User: The target is a bacterial rhodanese domain-containing protein, or one domain of it: MSKFHNLYMQVGYIVLASVVTSLLFNLLRNNPLSFVKDNVDVISDLQSIILESSEPSITGIDLGLAKQLFEENTLFVDARAEENYNKGHIPEAICHDDFDLLVEKLESIIGMDDQFVVYCSDSDCGSSEDLSYELQSYGYNNILLFKGGWKEWIDSNLIQKKNE

The starting nanobody is: QVQLVESGGGLVQAGGSLRLSCAASGFISGIRGTYWYRQAPGKEREWVAAIRVESGYTRYADSVKGRFTISRDNAKNTVYLQMNSLKPEDTAVYYCNVLVRPSGGRIQHYWGQGTQVTVSA

Structure prediction before any mutation:
């Protein structure tokens, strides 16, 4: 008879421990998901630019700011393959498959402190981020990454140029 | 895994010289380039110099052009920054960064802990 009471108390302790452990695991699970892979913060206006720490980073921009910068004649760099660029691109954007040729072109039209926008096909395209970091490593310190890319530009019926 | 170790910093009088080293340990393939930046307390980081692995092309910030020289020793997997005619304005922590594109992969950064350079008047 008292053995059954001890069993119920032991089961009670196990259930409580399981609940507490589950709650602690859930809290820990919710906390550590600031994922490593996205070090690009997207902003909607230039006044929102935040000075970074000592680690490299690239500032992202949304469509609204990309459109504003385009209207201000800001240079756009297309990180897509040149074949895709020829089929349609943001007007006056430049594109080269070879990084050293791209830098040669950039040196002829902008300085290292001049602002320009890099874009790719869409938000899943890694080429614009990769190109932006490579350009930053080579001295360009005012790069804006348009994460929405060509897809968002076209889906919004914005002006395009074709080189076919 | 790549580990970067900067060395060669220190205290020097204006007009003096220092040579910084950035040694990478471990196996590295797909290196695109190495660059130096510097950061003084309370200031934004400043890009200093870069060297491209494939082309060997070098580039310098205007503030250091003609005084600093970046070079690479492929056999030792080490990049050097020779700093001549140092000015008090060159006082900063100097960091090296290595850009790597693995085959089929994305750009990755490897970042050193920095080495202090102090130039006294």
């Amino acid at each position: 008879m008292s053995k059954f009471h001890n069993l119920y108390m032991q089961v009670g302790y196990i259930v409580l421990a399981s609940v507490v452990t589950s709650l602690l695991f859930n809290l820990l699970r919710n906390n550590p998901l600031s994922f490593v892979k996205d070090n690009v913060d997207v902003i909607s206006d230039l006044q929102s630019i935040i000075l970074e720490s000592s680690e490299p980073s690239i500032t992202g921009i949304d469509l609204g700011l990309a459109k504003q910068l385009f209207e201000e004649n800001t240079l756009f760099v297309d990180a897509r393959a040149e074949e895709n660029y020829n089929k349609g691109h943001i007007p006056e954007a430049i594109c080269h498959d070879d990084f050293d040729l791209l830098v040669e072109k950039l040196e002829s039209i902008i300085g290292m402190d001049d602002q320009f926008v890099v874009y790719c096909s869409d938000s899943d395209c890694g080429s614009s981020e990769d190109l932006s970091y490579e350009l930053q490593s080579y001295g360009y310190n005012n790069i804006l990454l348009f994460k929405g890319g060509w897809k968002e530009w076209i889906d919004s019926n914005l002006i395009q140029k074709k080189n076919e | 895994q790549v580990q970067l170790v900067e060395s060669g910093g220190g205290l020097v009088q204006a007009g003096g010289s220092l040579r910084l080293s950035c040694a990478a340990s471990g196996f590295i393939s797909g290196i695109r380039g190495t660059y130096w930046y510097r950061q003084a307390p309370g200031k934004e980081r400043e890009w200093v110099a870069a060297i491209r692995v494939e082309s060997g092309y070098t580039r310098y910030a205007d503030s250091v052009k003609g005084r600093f020289t970046i070079s690479r020793d492929n056999a030792k997997n080490t990049v050097y920054l020779q700093m001549n005619s140092l000015k008090p304005e060159d006082t900063a922590v100097y960091y090296c960064n290595v850009l790597v594109r693995p085959s089929g992969g994305r750009i990755q950064h490897y970042w050193g802990q920095g080495t202090q350079v102090t130039v006294s008047a």

How does it sit?

Expert: All structures and outcomes here are computed, with no experimental check. With each chain numbered sequentially, the nanobody's Arg32, Arg52, Arg59, Arg101 and Arg106 form salt bridges with an acidic, largely helical face of the target. Its Trp47 and Ala50 lie against the target's Tyr138. This design is the initial reference.

User: Would the R59F candidate outcompete the reference?

Expert: No, it is predicted to lose heavily. In CDR2, Arg59 pairs with the target's Glu107 and hydrogen-bonds to Tyr140 and the Tyr138 backbone. Phenylalanine can do neither, and no reliable binding position emerges.

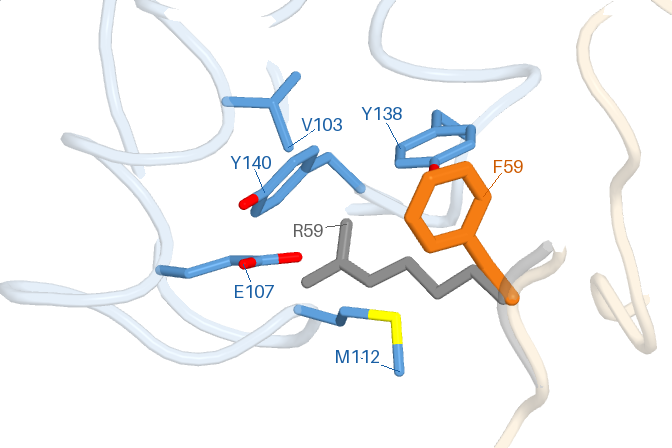
R59F overlaid on the reference pose near target Glu107, Tyr138 and Tyr140, with the old side chain gray, the new orange and the target blue. In every panel, a dashed line is a polar contact in that particular model; the text goes by what most predictions agree on, which may be fewer bonds.

User: What's R52P+S55P likely to do to binding?

Expert: Likely diminish it greatly. Arg52 bridges the target's Asp100 and Glu134, while Ser55 grazes Asp100. The candidate has no dependable placement; lost salt bridges or a CDR2 distorted by prolines could be responsible.

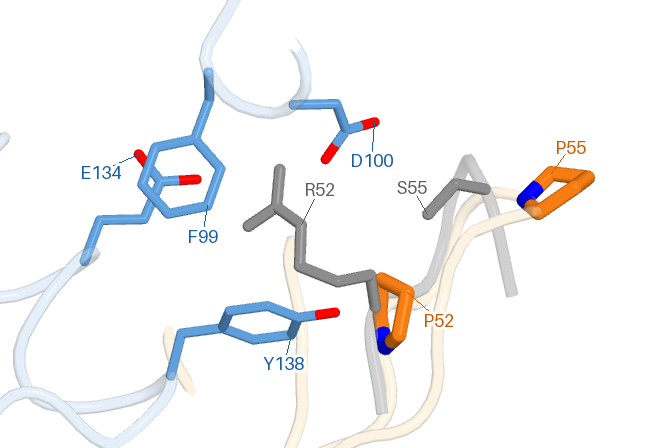
R52P+S55P overlaid on the reference pose near target Phe99, Asp100, Glu134 and Tyr138.

User: Is I107Y worse at binding than the reference?

Expert: Yes, far worse in the prediction. Ile107 in CDR3 rests against the target's Asp130 and hydrogen-bonds to it through its own backbone. Tyrosine leaves the docking uncertain, perhaps because its ring is too bulky.

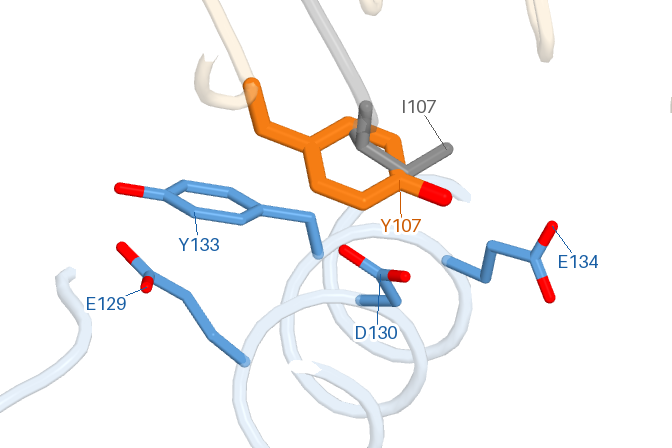
I107Y beside target Asp130, Tyr133 and Glu134.

User: Would R32D outcompete the reference?

Expert: No, it is predicted to lose. CDR1's salt bridge with the target's Glu134 becomes a meeting of negative charges, presumably repulsive. The nanobody's Arg101 picks up Glu134, but its Leu99 loses contact with the target's Ser137.

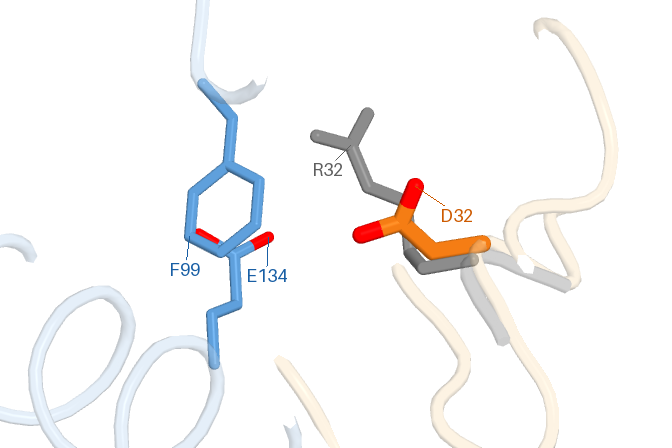
R32D beside target Phe99 and Glu134.

User: What's S55D likely to do?

Expert: Likely weaken binding sharply. Ser55 sits at the edge of the target's Asp100, so aspartate probably brings like charges together. The candidate cannot be placed with confidence.

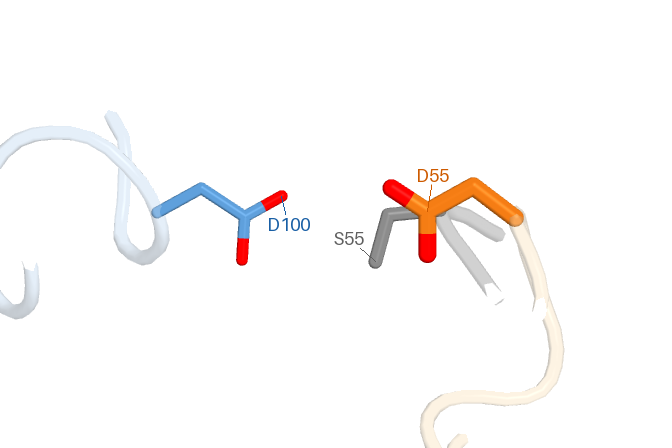
S55D overlaid on the reference pose near target Asp100.

User: Does R106L bind worse than the reference?

Expert: Yes, it is expected to be much worse. Arg106 in CDR3 pairs with the target's Glu129 and Asp130 and hydrogen-bonds to the Gly126 backbone. Leucine offers neither charge nor a side-chain donor, which may explain why no convincing complex appears.

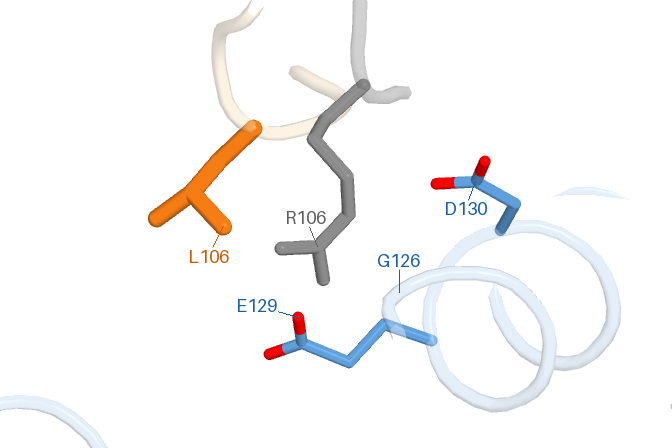
R106L beside target Gly126, Glu129 and Asp130.

User: Would R32I outcompete the reference?

Expert: Yes, it is predicted to, and it becomes the reference. Isoleucine nestles against the target's Glu134, and the nanobody's Arg101 takes over the salt bridge. That handover also occurs with aspartate, so the advantage plausibly lies in covering Glu134 without repelling it.

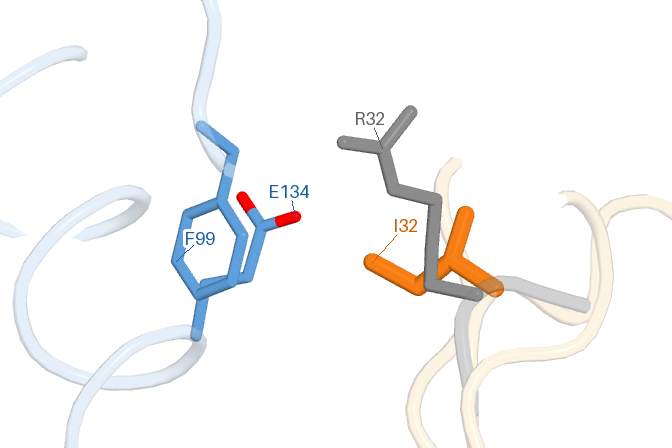
R32I beside target Phe99 and Glu134.

User: What's Y57R+Q108R likely to do?

Expert: Likely enhance binding, so both mutations join R32I in the reference. In CDR2, Tyr57 merely leans on the target's Asp100, whereas Arg57 forms a salt bridge with it and touches Tyr138. CDR3 position 108 contacts the target's Val36 either way. The nanobody shifts, its Arg106 releasing the target's Glu129 and regaining the Gly126 backbone bond. The new charge pair is an appealing explanation, but neither mutation is tested alone.

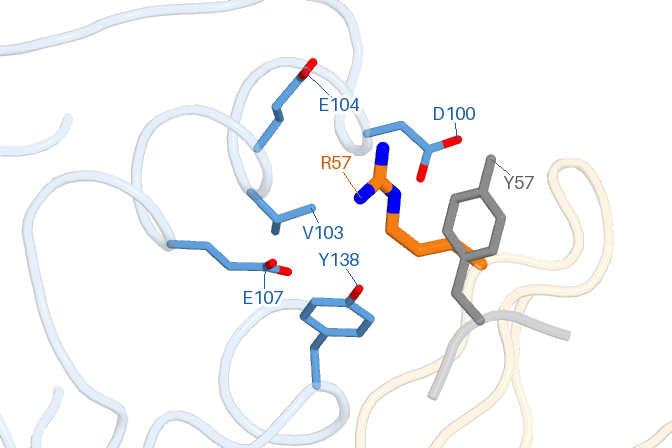
Y57R beside target Asp100, Glu104, Glu107 and Tyr138.

User: Is G33N+I107Y worse at binding than this reference?

Expert: Yes, far worse as modelled. Gly33 in CDR1 has no lasting target contact, while Ile107 now touches the target's Glu134 as well as Asp130. The candidate finds no trustworthy position, and either mutation could contribute.

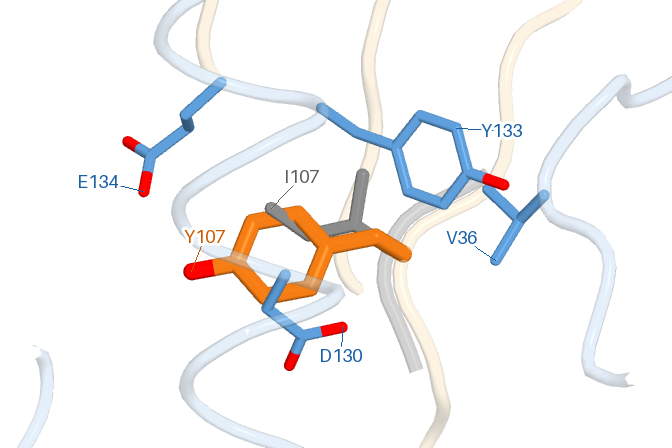
I107Y overlaid on the reference pose near target Asp130, Tyr133 and Glu134.

User: Would P102L+I107Y outcompete the reference?

Expert: No, a heavy loss is predicted. CDR3 position 102 makes no steady target contact before or after. Tyr107 touches the target's Asp130 but lacks the backbone bond. As the nanobody moves, its Arg57 trades the target's Asp100 for Glu107 and a Tyr138 hydrogen bond, Arg101 loses Glu134, and Arg106 loses its Gly126 bond.

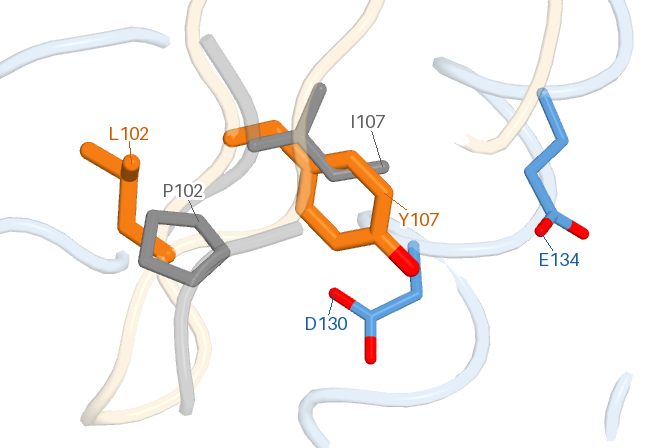
P102L+I107Y near target Asp130 and Glu134, with the reference overlaid on the new pose.

User: What's I107Y alone likely to do to this reference?

Expert: Likely diminish binding greatly. Tyrosine reaches the target's Tyr133 as well as Asp130 and Glu134, but the nanobody shifts, losing the backbone bond to Asp130 and Arg101's bridge to Glu134. Wider contact apparently cannot replace those polar links.

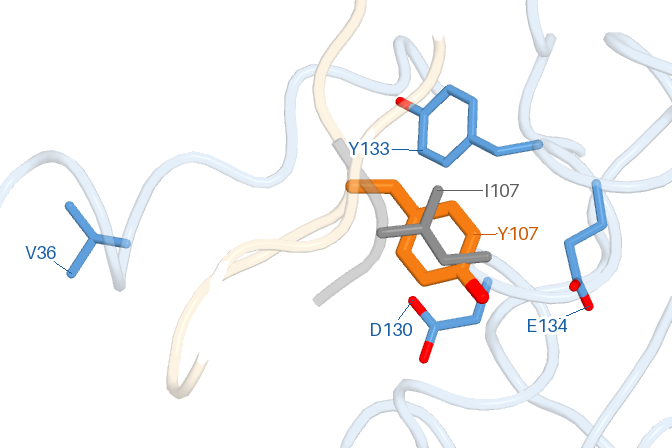
I107Y beside target Val36, Asp130, Tyr133 and Glu134.

User: Is S29D+I107Y a worse binder than the reference?

Expert: Yes, the prediction is much worse. CDR1 position 29 has no steady target contact with either residue. Tyr107 hydrogen-bonds to the target's Asp130 and touches Tyr133, but the pose changes: the nanobody's Leu99 and Arg101 lose the target's Glu134, and its Ala50 loses Tyr138.

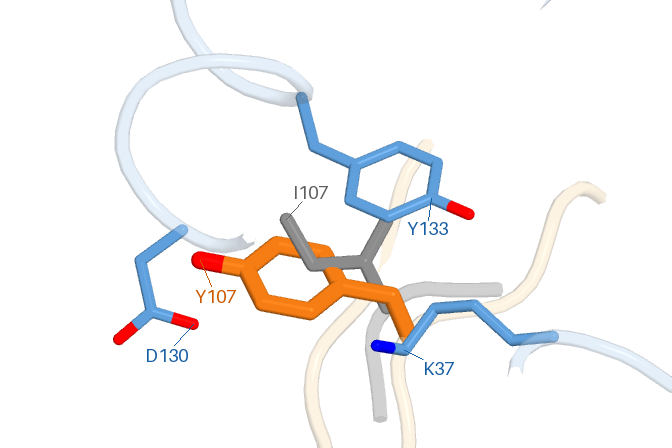
I107Y near target Lys37, Asp130 and Tyr133, with the reference overlaid on the new pose.

User: Would Y35F+S55D outcompete the reference?

Expert: No, it is expected to fall far behind. Tyr35 in CDR1 lies against the target's Ser137, and Ser55 now hydrogen-bonds to the target's Asp100. No reliable complex emerges. S55D alone was already damaging, so the effect of removing Tyr35's hydroxyl is unknown.

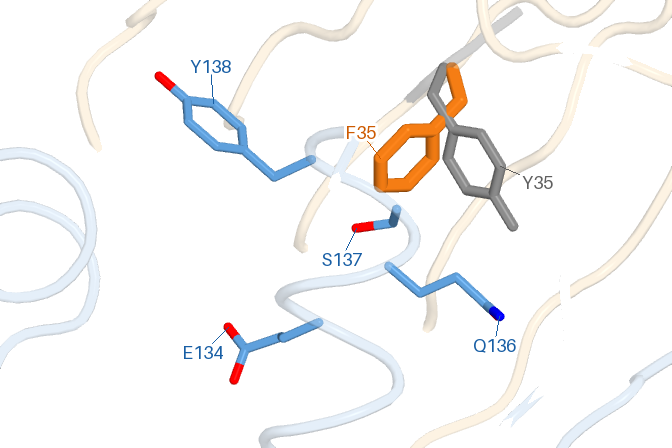
Y35F overlaid on the reference pose near target Glu134, Ser137 and Tyr138.

User: What's G33N likely to do by itself?

Expert: Likely reduce binding severely. The docking becomes uncertain although Gly33 has no steady target contact, so contacts don't explain this. CDR1 may need glycine's small size or backbone freedom.

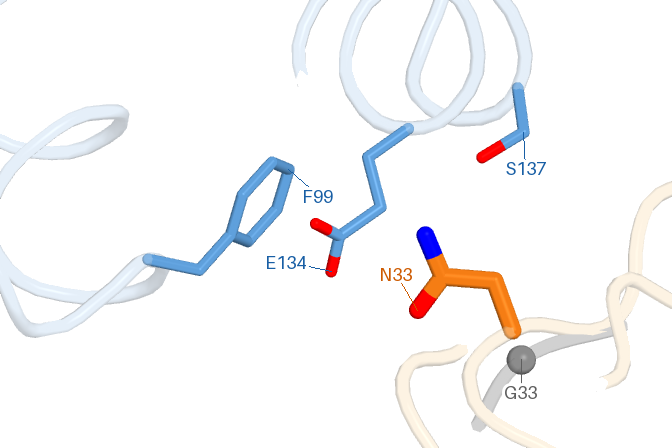
G33N overlaid on the reference pose near target Phe99, Glu134 and Ser137.

User: Is I32E+R59S worse at binding than the reference?

Expert: Yes, far worse by the predictions. Glu32 puts negative charge beside the target's Glu134. Ser59 keeps the bond to the target's Tyr138 backbone but loses Met112 and Tyr140. The nanobody shifts, and its Arg52 replaces Arg57 at the target's Asp100, while Ile107 loses its backbone bond to Asp130. Both mutations may contribute.

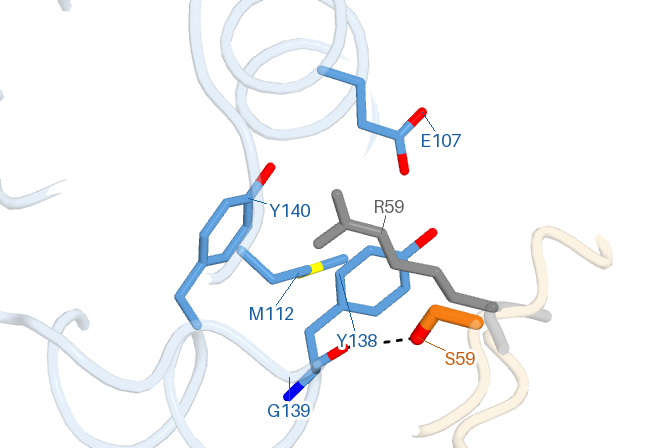
R59S beside target Met112, Tyr138 and Tyr140.

User: Would Y35R+R101W outcompete the reference?

Expert: No, it is predicted to lose by a wide margin. Arginine replaces the ring lying against the target's Ser137, and tryptophan cannot make Arg101's salt bridges to the target's Asp130 and Glu134. The placement is unreliable, and the two effects cannot be separated.

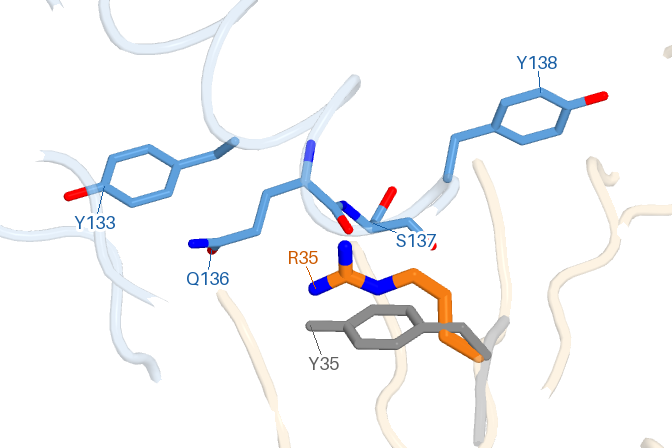
Y35R overlaid on the reference pose near target Tyr133, Ser137 and Tyr138.

User: Which design comes out best?

Expert: The one carrying R32I+Y57R+Q108R, predicted to bind far better than the start, with a confidently modelled interface: QVQLVESGGGLVQAGGSLRLSCAASGFISGIIGTYWYRQAPGKEREWVAAIRVESGRTRYADSVKGRFTISRDNAKNTVYLQMNSLKPEDTAVYYCNVLVRPSGGRIRHYWGQGTQVTVSA

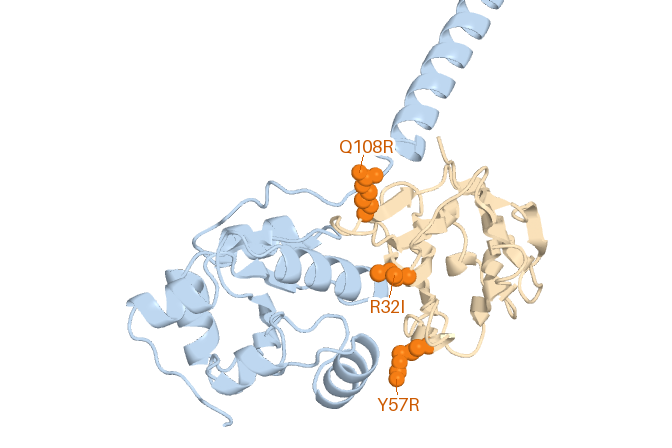
The final complex, with the target pale blue, the nanobody pale orange and the side chains changed by R32I+Y57R+Q108R as orange spheres.

User: What does this target want from a binder?

Expert: The predictions favor well-placed arginines: the nanobody's Arg57 at the target's Asp100, Arg52 and Arg101 at Glu134, and Arg101 and Arg106 at Asp130. Its Arg59 supplies hydrogen bonds around the target's Tyr138 and Tyr140, beside the framework's Trp47, whose role no mutation tests.

Positive charge is not preferred everywhere, since isoleucine beats arginine at nanobody position 32. The predictions also favor keeping Ile107 with its backbone bond, Gly33, and a neutral Ser55. They argue against acidic side chains at 32 or 55, tyrosine at 107, and hydrophobic replacements for Arg59 or Arg106.